A methionine on a helix of the excreted virulence factor EspC lies at the heart of the site considered here, a largely hydrophobic surface with charged residues along its edges. The binder is a 73-residue minibinder that meets this surface with three helices. All structures and outcomes described below are model predictions, and none comes from an experiment.

Target sequence: MTQPPGRGQVTVATNALRREADEWDEQSRKIGEQGTEVADMELGRLEAGLFQIMVGPYNDVIDVAAARCREGAAAMSEIAGTLRSVADTYDAEDKASEHRIRNIY

Starting binder sequence: STLLEVLRNHHKDFKEKAKELKKMDSPKLIVSETIEFLEEKKEALKKVEGGDELAEALENNLKKIYKIEAMYN

Predicted structure:
């Protein structure tokens, strides 16, 4: 592994991180849309009693699945944010290093 | 995804079964039919990636329904 990386390697790495973050955000959006579709599959409330013994269990499955979609979307968005923060850190360090070198001379 | 397709099929099947059960006039038969139907749907969920937790939700409900079945015997 080469250390320290050159400017071209830093730029390539940050571009890759930001593209990956965009992919995670797109996946987050897609699973969020699927979660909305799943939530819309809930069956209307019926009268209590024997009908609830069937509809209730179905709606419980729907609720768990929709919640998992929402949790997945949030996690994917957090991954995207983390990748962008790492890319921002690299950009800041690269810029700070370049500034120090120029000011020495 | 495969799980989403199973859920779409469950949505259709549950609506159809609900109509069938509304025509029945035997509480014992309604309960036994519901148990058999939910067991089938539970097994379908266990066969798909990501379906195990959903199958567990059905199993927890089945435990309650078996208690209801005992009330009609």
């Amino acid at each position: 592994m080469t250390q320290p990386p050159g400017r071209g390697q830093v730029t390539v790495a940050t571009n890759a991180l930001r593209r990956e973050a965009d992919e995670w955000d797109e996946q987050s959006r897609k699973i969020g849309e699927q979660g909305t579709e799943v939530a819309d599959m809930e069956l209307g409330r019926l009268e209590a009693g024997l009908f609830q013994i069937m509809v209730g269990p179905y709606n419980d499955v729907i609720d768990v699945a929709a919640a998992r979609c929402r949790e997945g979307a949030a996690a994917m968005s957090e991954i995207a944010g983390t990748l962008r923060s790492v890319a921002d850190t690299y950009d800041a360090e690269d810029k700070a290093s370049e500034h120090r070198i120029r000011n020495i001379y | 995804s495969t799980l989403l397709e199973v859920l779409r099929n469950h949505h259709k099947d549950f609506k159809e079964k609900a109509k069938e059960l509304k025509k029945m006039d035997s509480p014992k038969l309604i309960v036994s039919e519901t148990i058999e139907f939910l067991e089938e749907k539970k097994e379908a969920l266990k066969k798909v990636e990501g379906g195990d937790e959903l199958a567990e939700a059905l199993e927890n409900n089945l435990k309650k329904i078996y208690k209801i079945e005992a009330m009609y015997n």

In the starting complex, that methionine, target Met54, is surrounded by binder Phe14, Lys17, Leu21 and Thr34. Binder helix 1 reaches from target Gln34 to Phe51, helix 2 covers target Leu50, Ile53 and Pro57, and helix 3 follows the target from Ile53 to Arg68. Each round makes a substitution in the binder and compares the variant with the parent, the best design up to that point.

Round 1 makes L54F in helix 3, and predicted affinity falls. Binder Leu54 rests against target Val61, Val64 and Ala65, whereas the phenylalanine variant cannot be placed on the target with confidence. A rigid ring is probably too bulky for a spot where leucine fits among small aliphatic side chains.

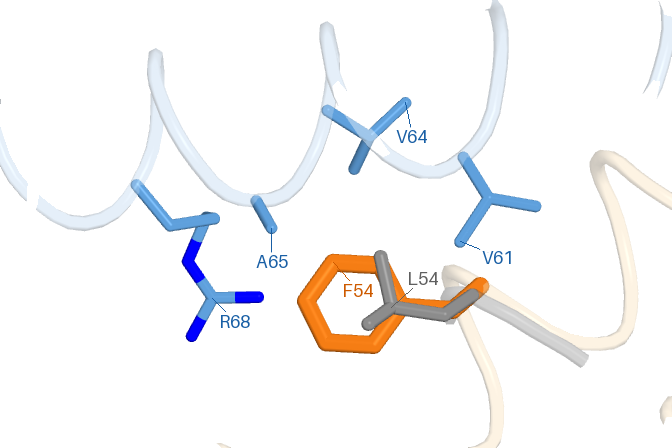
L54F beside target Val61, Val64, Ala65 and Arg68, with the old side chain in gray, the new one in orange and target residues in blue. Only one of the repeated predictions is pictured each time, with dashes for its possible hydrogen bonds; some don't hold up in repeat predictions, and the text doesn't count them.

In round 2, K17L in helix 1 leaves predicted affinity about the same. Leucine lies against target Met54 just as lysine does. Contacts also appear between binder Phe14 and target Val55 and between binder Ile68 and target Ile53, but they bring no evident benefit, and Lys17 stays.

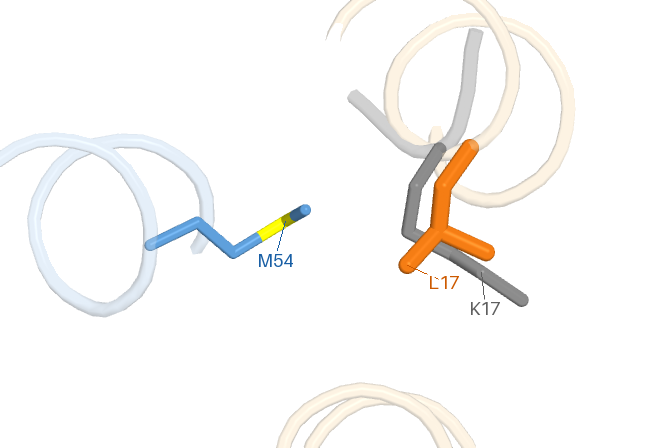
K17L next to target Met54.

Round 3 tests K17H, which performs on a par with the parent in silico. Histidine also keeps the contact with target Met54. The methylene groups of lysine seem to supply all the nonpolar surface this contact needs, and the parent is unchanged.

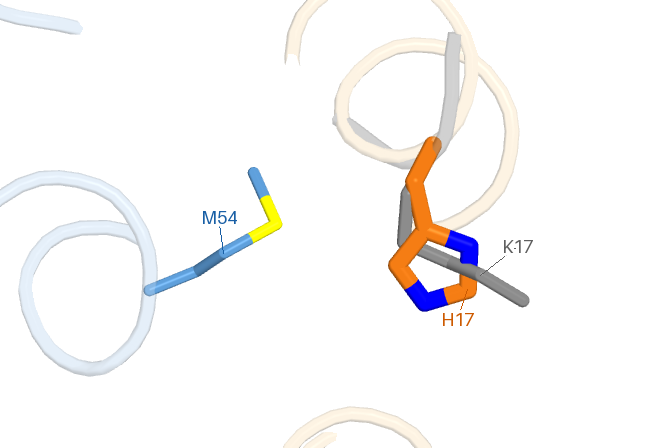
K17H next to target Met54.

With R8F in round 4, the variant underperforms in silico. Binder Arg8, in helix 1, forms a salt bridge with target Glu37 and leans on target Met41. Phenylalanine could in principle cover the methionine but cannot pair with a carboxylate. The variant has no reliable binding geometry, so loss of the charge pair is a plausible cause that cannot be separated from the change in shape.

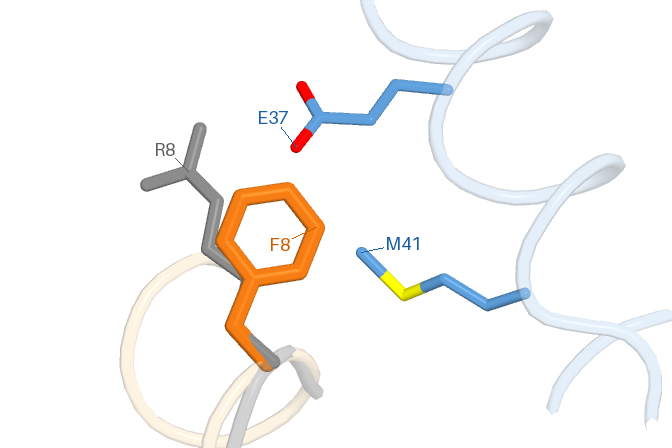
R8F, overlaid on the parent's pose, with target Glu37 and Met41.

Round 5 introduces L7V in helix 1, lowering predicted affinity. Binder Leu7 sits against target Val38, and with valine the docking becomes uncertain. Valine is still hydrophobic, but it is shorter and branches at the beta carbon, so it may both fall short of the target and suit the helix less well.

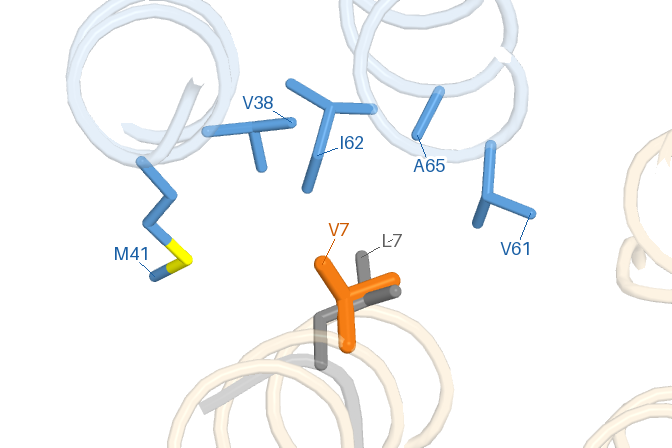
L7V among target Val38, Met41, Val61, Ile62 and Ala65.

L4P, in round 6, underperforms the parent in silico. Near the beginning of helix 1, binder Leu4 contacts target Gln34, while the proline variant yields no dependable arrangement of the complex. Proline lacks both the reach of leucine and a backbone amide hydrogen, so it likely gives up packing and may disturb the first helical turn.

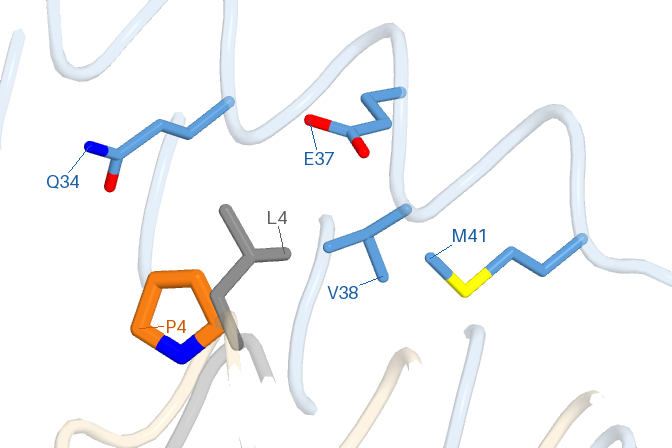
L4P near target Gln34, Glu37, Val38 and Met41.

Round 7 makes L54W, and predicted affinity falls steeply. The fit of binder Leu54 against target Val61, Val64 and Ala65 again gives way to a poorly defined complex. Tryptophan is larger than phenylalanine and fares worse, which supports the inference that room is limited here. The starting design remains the parent.

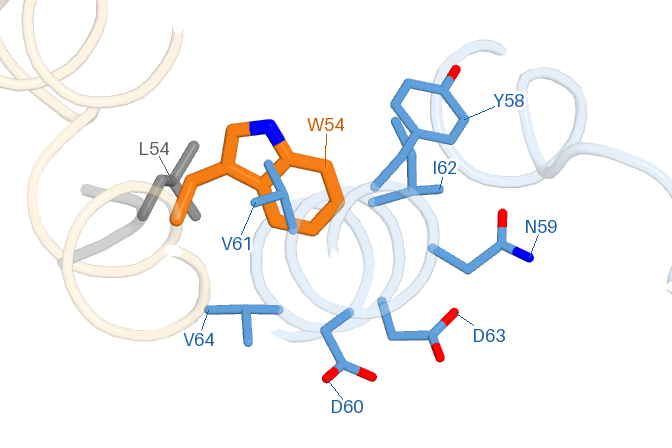
L54W, superimposed on the parent's pose, with the target stretch from Tyr58 to Val64.

In round 8, H10F in helix 1 outperforms the parent in silico. Binder His10 only grazes target Tyr58, whereas phenylalanine packs against both Tyr58 and Val61. A turn further along, binder Phe14 picks up target Val55. A nonpolar ring probably complements this aromatic and aliphatic patch better than a polar imidazole does. H10F is carried forward.

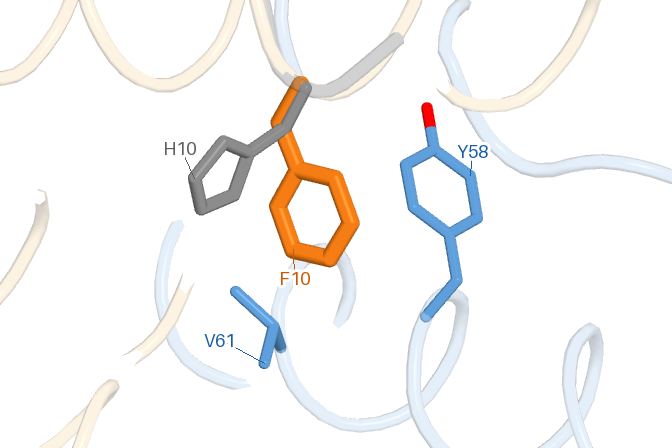
H10F with target Tyr58 and Val61.

Round 9 brings A18S in helix 1, with no appreciable change in predicted affinity. Binder Ala18 makes only glancing contact with target Phe51 and Met54, and serine merely brushes Met54. Both side chains appear too short to engage this surface, and the substitution is not kept.

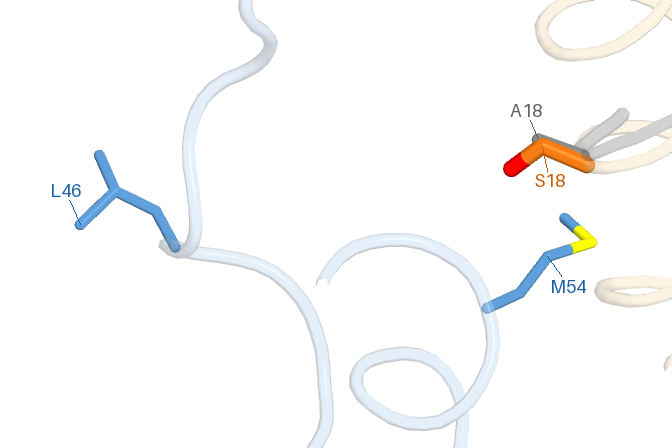
A18S with target Leu46 and Met54.

E16D, tested in round 10, is neutral in silico. Neither glutamate nor aspartate at this helix 1 position holds a lasting contact with the target. Shortening the side chain while keeping its charge would be expected to matter little, and the parent retains Glu16.

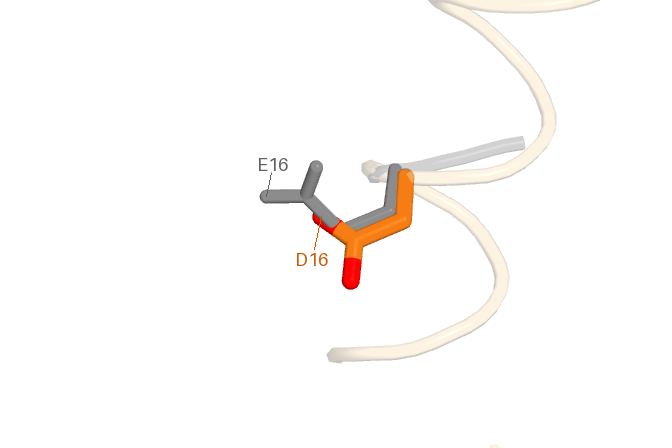
E16D on the binder, with no target residue near enough to draw.

Round 11 makes A18L, and predicted affinity rises. Where alanine scarcely reaches the target, leucine lies against Glu47 and Phe51, and binder Ile30 in helix 2 also gains contact with target Phe51. Together with the neutral serine result, this suggests that the position benefits from a side chain long enough to fill the gap beside the target's ring. A18L joins H10F in the parent.

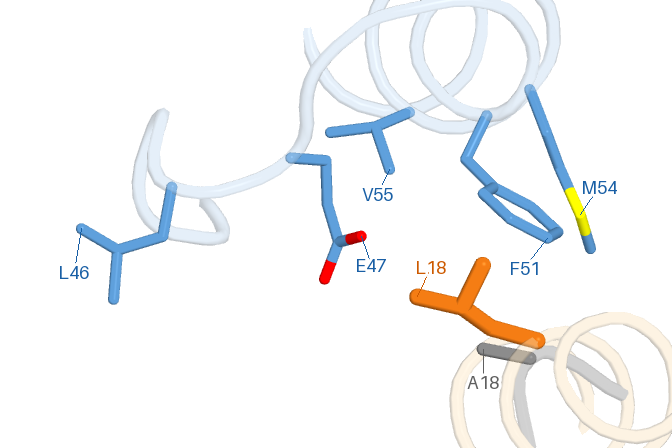
A18L amid target Leu46, Glu47, Phe51, Met54 and Val55.

In round 12, E53Y in helix 3 roughly matches the parent in silico. Binder Glu53 touches target Val64 and forms a salt bridge with target Arg68. Tyrosine keeps the valine contact and packs against the arginine instead. The new packing may offset the lost charge pair, and Glu53 is retained.

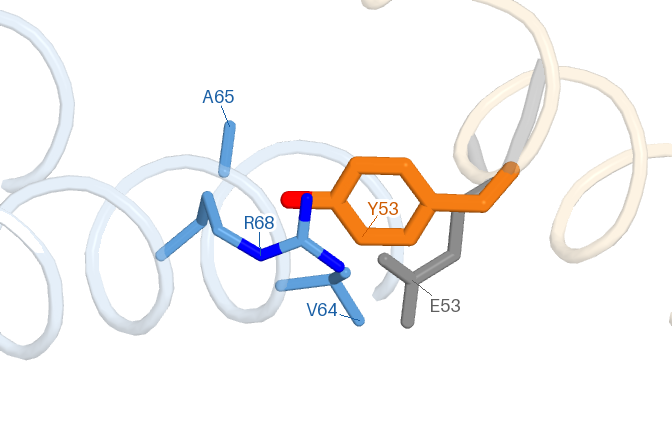
E53Y beside target Val64, Ala65 and Arg68.

Round 13 introduces F14A in helix 1, and the variant outperforms the parent in silico. In that parent, binder Phe14 contacts target Leu43, Met54, Val55 and Tyr58, of which alanine keeps only Tyr58. However, binder Lys15 now meets target Leu43, and binder Leu18 extends to target Val55. One reading is that the ring crowds an interface already holding Phe10 and Leu18, and that removing it lets neighbouring side chains settle. The effect of F14A without those substitutions is untested. The parent becomes H10F+F14A+A18L.

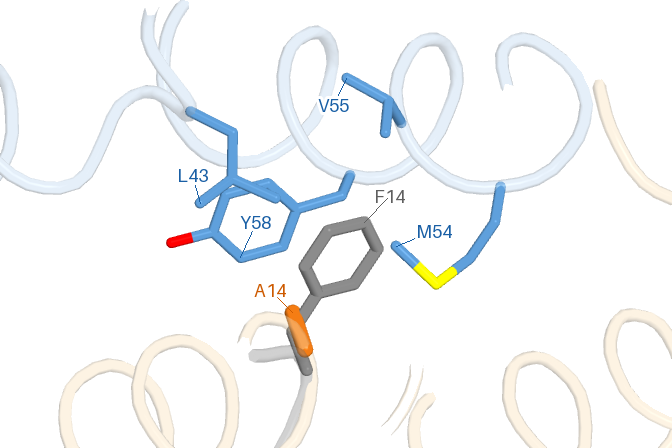
F14A with target Leu43, Met54, Val55 and Tyr58.

With I65Y in round 14, predicted affinity falls. Binder Ile65, in helix 3, lies on target Ile53. Tyrosine keeps that contact and adds target Pro57, while binder Leu18 gains target Met54. These contacts do not explain the decline, although a larger ring with a polar hydroxyl may be awkward on this aliphatic surface. Ile65 stays.

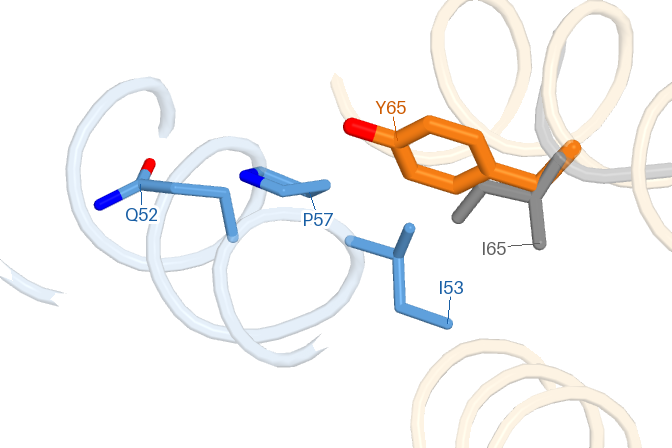
I65Y near target Gln52, Ile53 and Pro57.

Round 15 tests K17I, and predicted affinity holds steady. Isoleucine takes over the contact with target Met54, which binder Ala14 and Leu18 now touch as well. Leucine, histidine and isoleucine have each proved comparable to lysine, so the position appears tolerant, with no reward for added hydrophobicity. The parent keeps Lys17.

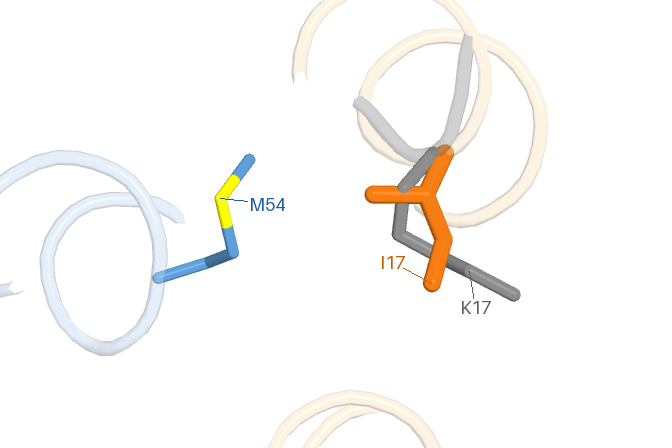
K17I next to target Met54.

L18Y, in round 16, performs much like the parent in silico. Binder Leu18 contacts target Glu47, Phe51 and Val55, while tyrosine contacts target Leu46, Phe51, Met54 and Val55. Binder Lys17 meanwhile loses its hold on Met54. The larger side chain seems to redistribute packing in a space that leucine already fills adequately, and Leu18 remains.

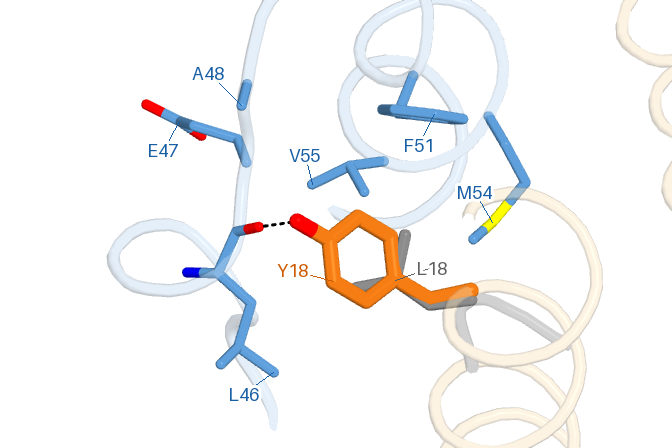
L18Y among target Leu46, Glu47, Ala48, Phe51, Met54 and Val55.

Round 17 makes I30L in helix 2, leaving predicted affinity essentially unchanged. Either isomer covers target Leu50 and Phe51. Elsewhere, binder Leu18, Pro27 and Ile68 gain target Met54, Leu50 and Ile53, respectively, while binder Lys17 loses Met54 and binder Val31 loses Leu50 and Ile53. The gains and losses may cancel, and Ile30 is kept.

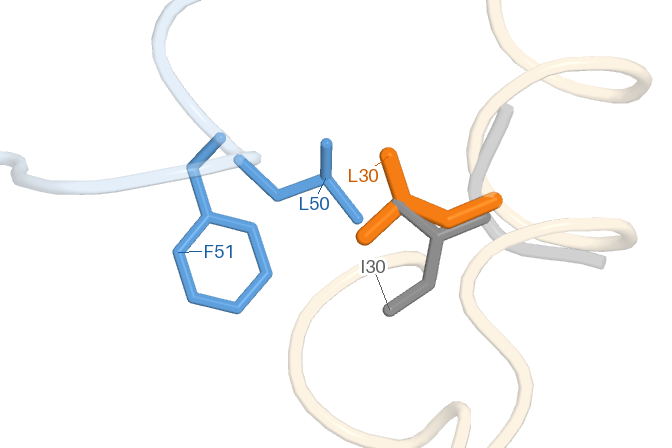
I30L with target Leu50 and Phe51.

In round 18, F10Y comes out level with the parent in silico. Tyrosine rests on target Tyr58 and Val61 as phenylalanine does. The six-membered ring they share, which histidine lacks, is probably the useful feature, and the hydroxyl adds nothing evident. Phe10 stays in the parent.

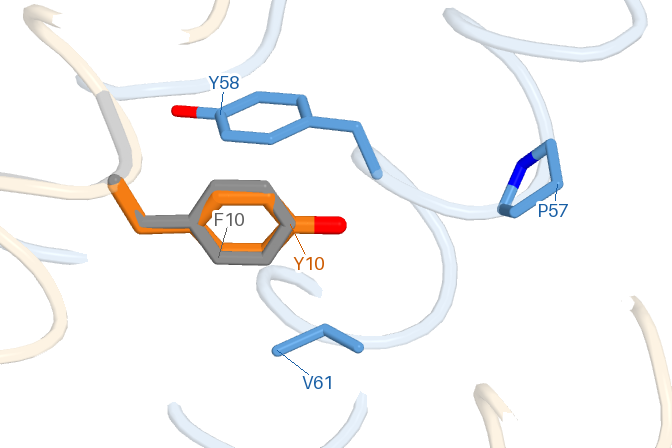
F10Y beside target Pro57, Tyr58 and Val61.

Round 19 introduces K23A, and predicted affinity stays about where it was. Neither lysine nor alanine at this position near the end of helix 1 engages the target consistently. The positive charge thus seems to contribute little to the interface, and the substitution is not adopted.

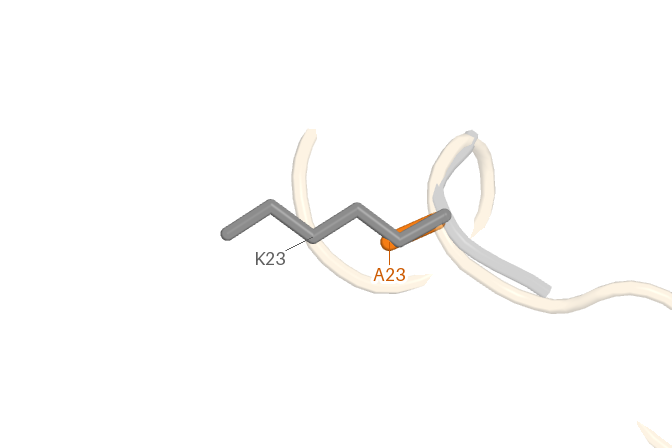
K23A on the binder, with no target residue close enough to show.

The best design overall is H10F+F14A+A18L, which outperforms the starting design in silico by a wide margin and has a confidently predicted interface.

Final binder sequence: STLLEVLRNFHKDAKEKLKELKKMDSPKLIVSETIEFLEEKKEALKKVEGGDELAEALENNLKKIYKIEAMYN

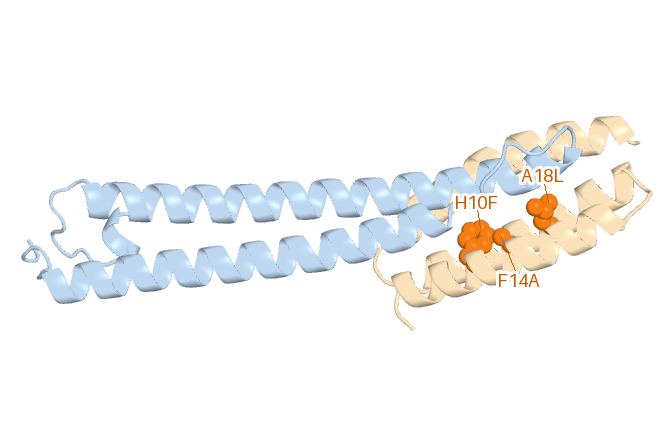
The whole final complex, with the target in pale blue, the binder in pale orange and the side chains changed by H10F+F14A+A18L as orange spheres.

Against EspC, the predictions favor a hydrophobic face whose side chains are sized to the space available. On binder helix 1, this means phenylalanine or tyrosine at position 10 against target Tyr58 and Val61, leucine or tyrosine at position 18 against target Phe51 and Val55, and, with Phe10 and Leu18 in place, a small alanine between them at position 14. Leucine is preferred over the alternatives tried at binder positions 4, 7 and 54, facing target Gln34, Val38 and the patch around Val61, respectively. Isoleucine suits binder position 65 on target Ile53, and either isoleucine or leucine serves at position 30.

Polar contacts frame this face in the final model. Binder Arg8, Lys22 and Glu53 form salt bridges with target Glu37, Glu47 and Arg68, respectively, although tyrosine can stand in for Glu53. Binder His11 hydrogen bonds to target Tyr58 and the Met41 backbone, and binder Asn61 to target Asp60, but the importance of His11, Lys22 and Asn61 is untested. Binder positions 16, 17 and 23 are indifferent to the substitutions examined. The predictions favor avoiding aromatic rings at binder positions 8, 54 and 65, a shorter branched side chain at position 7, and proline at position 4.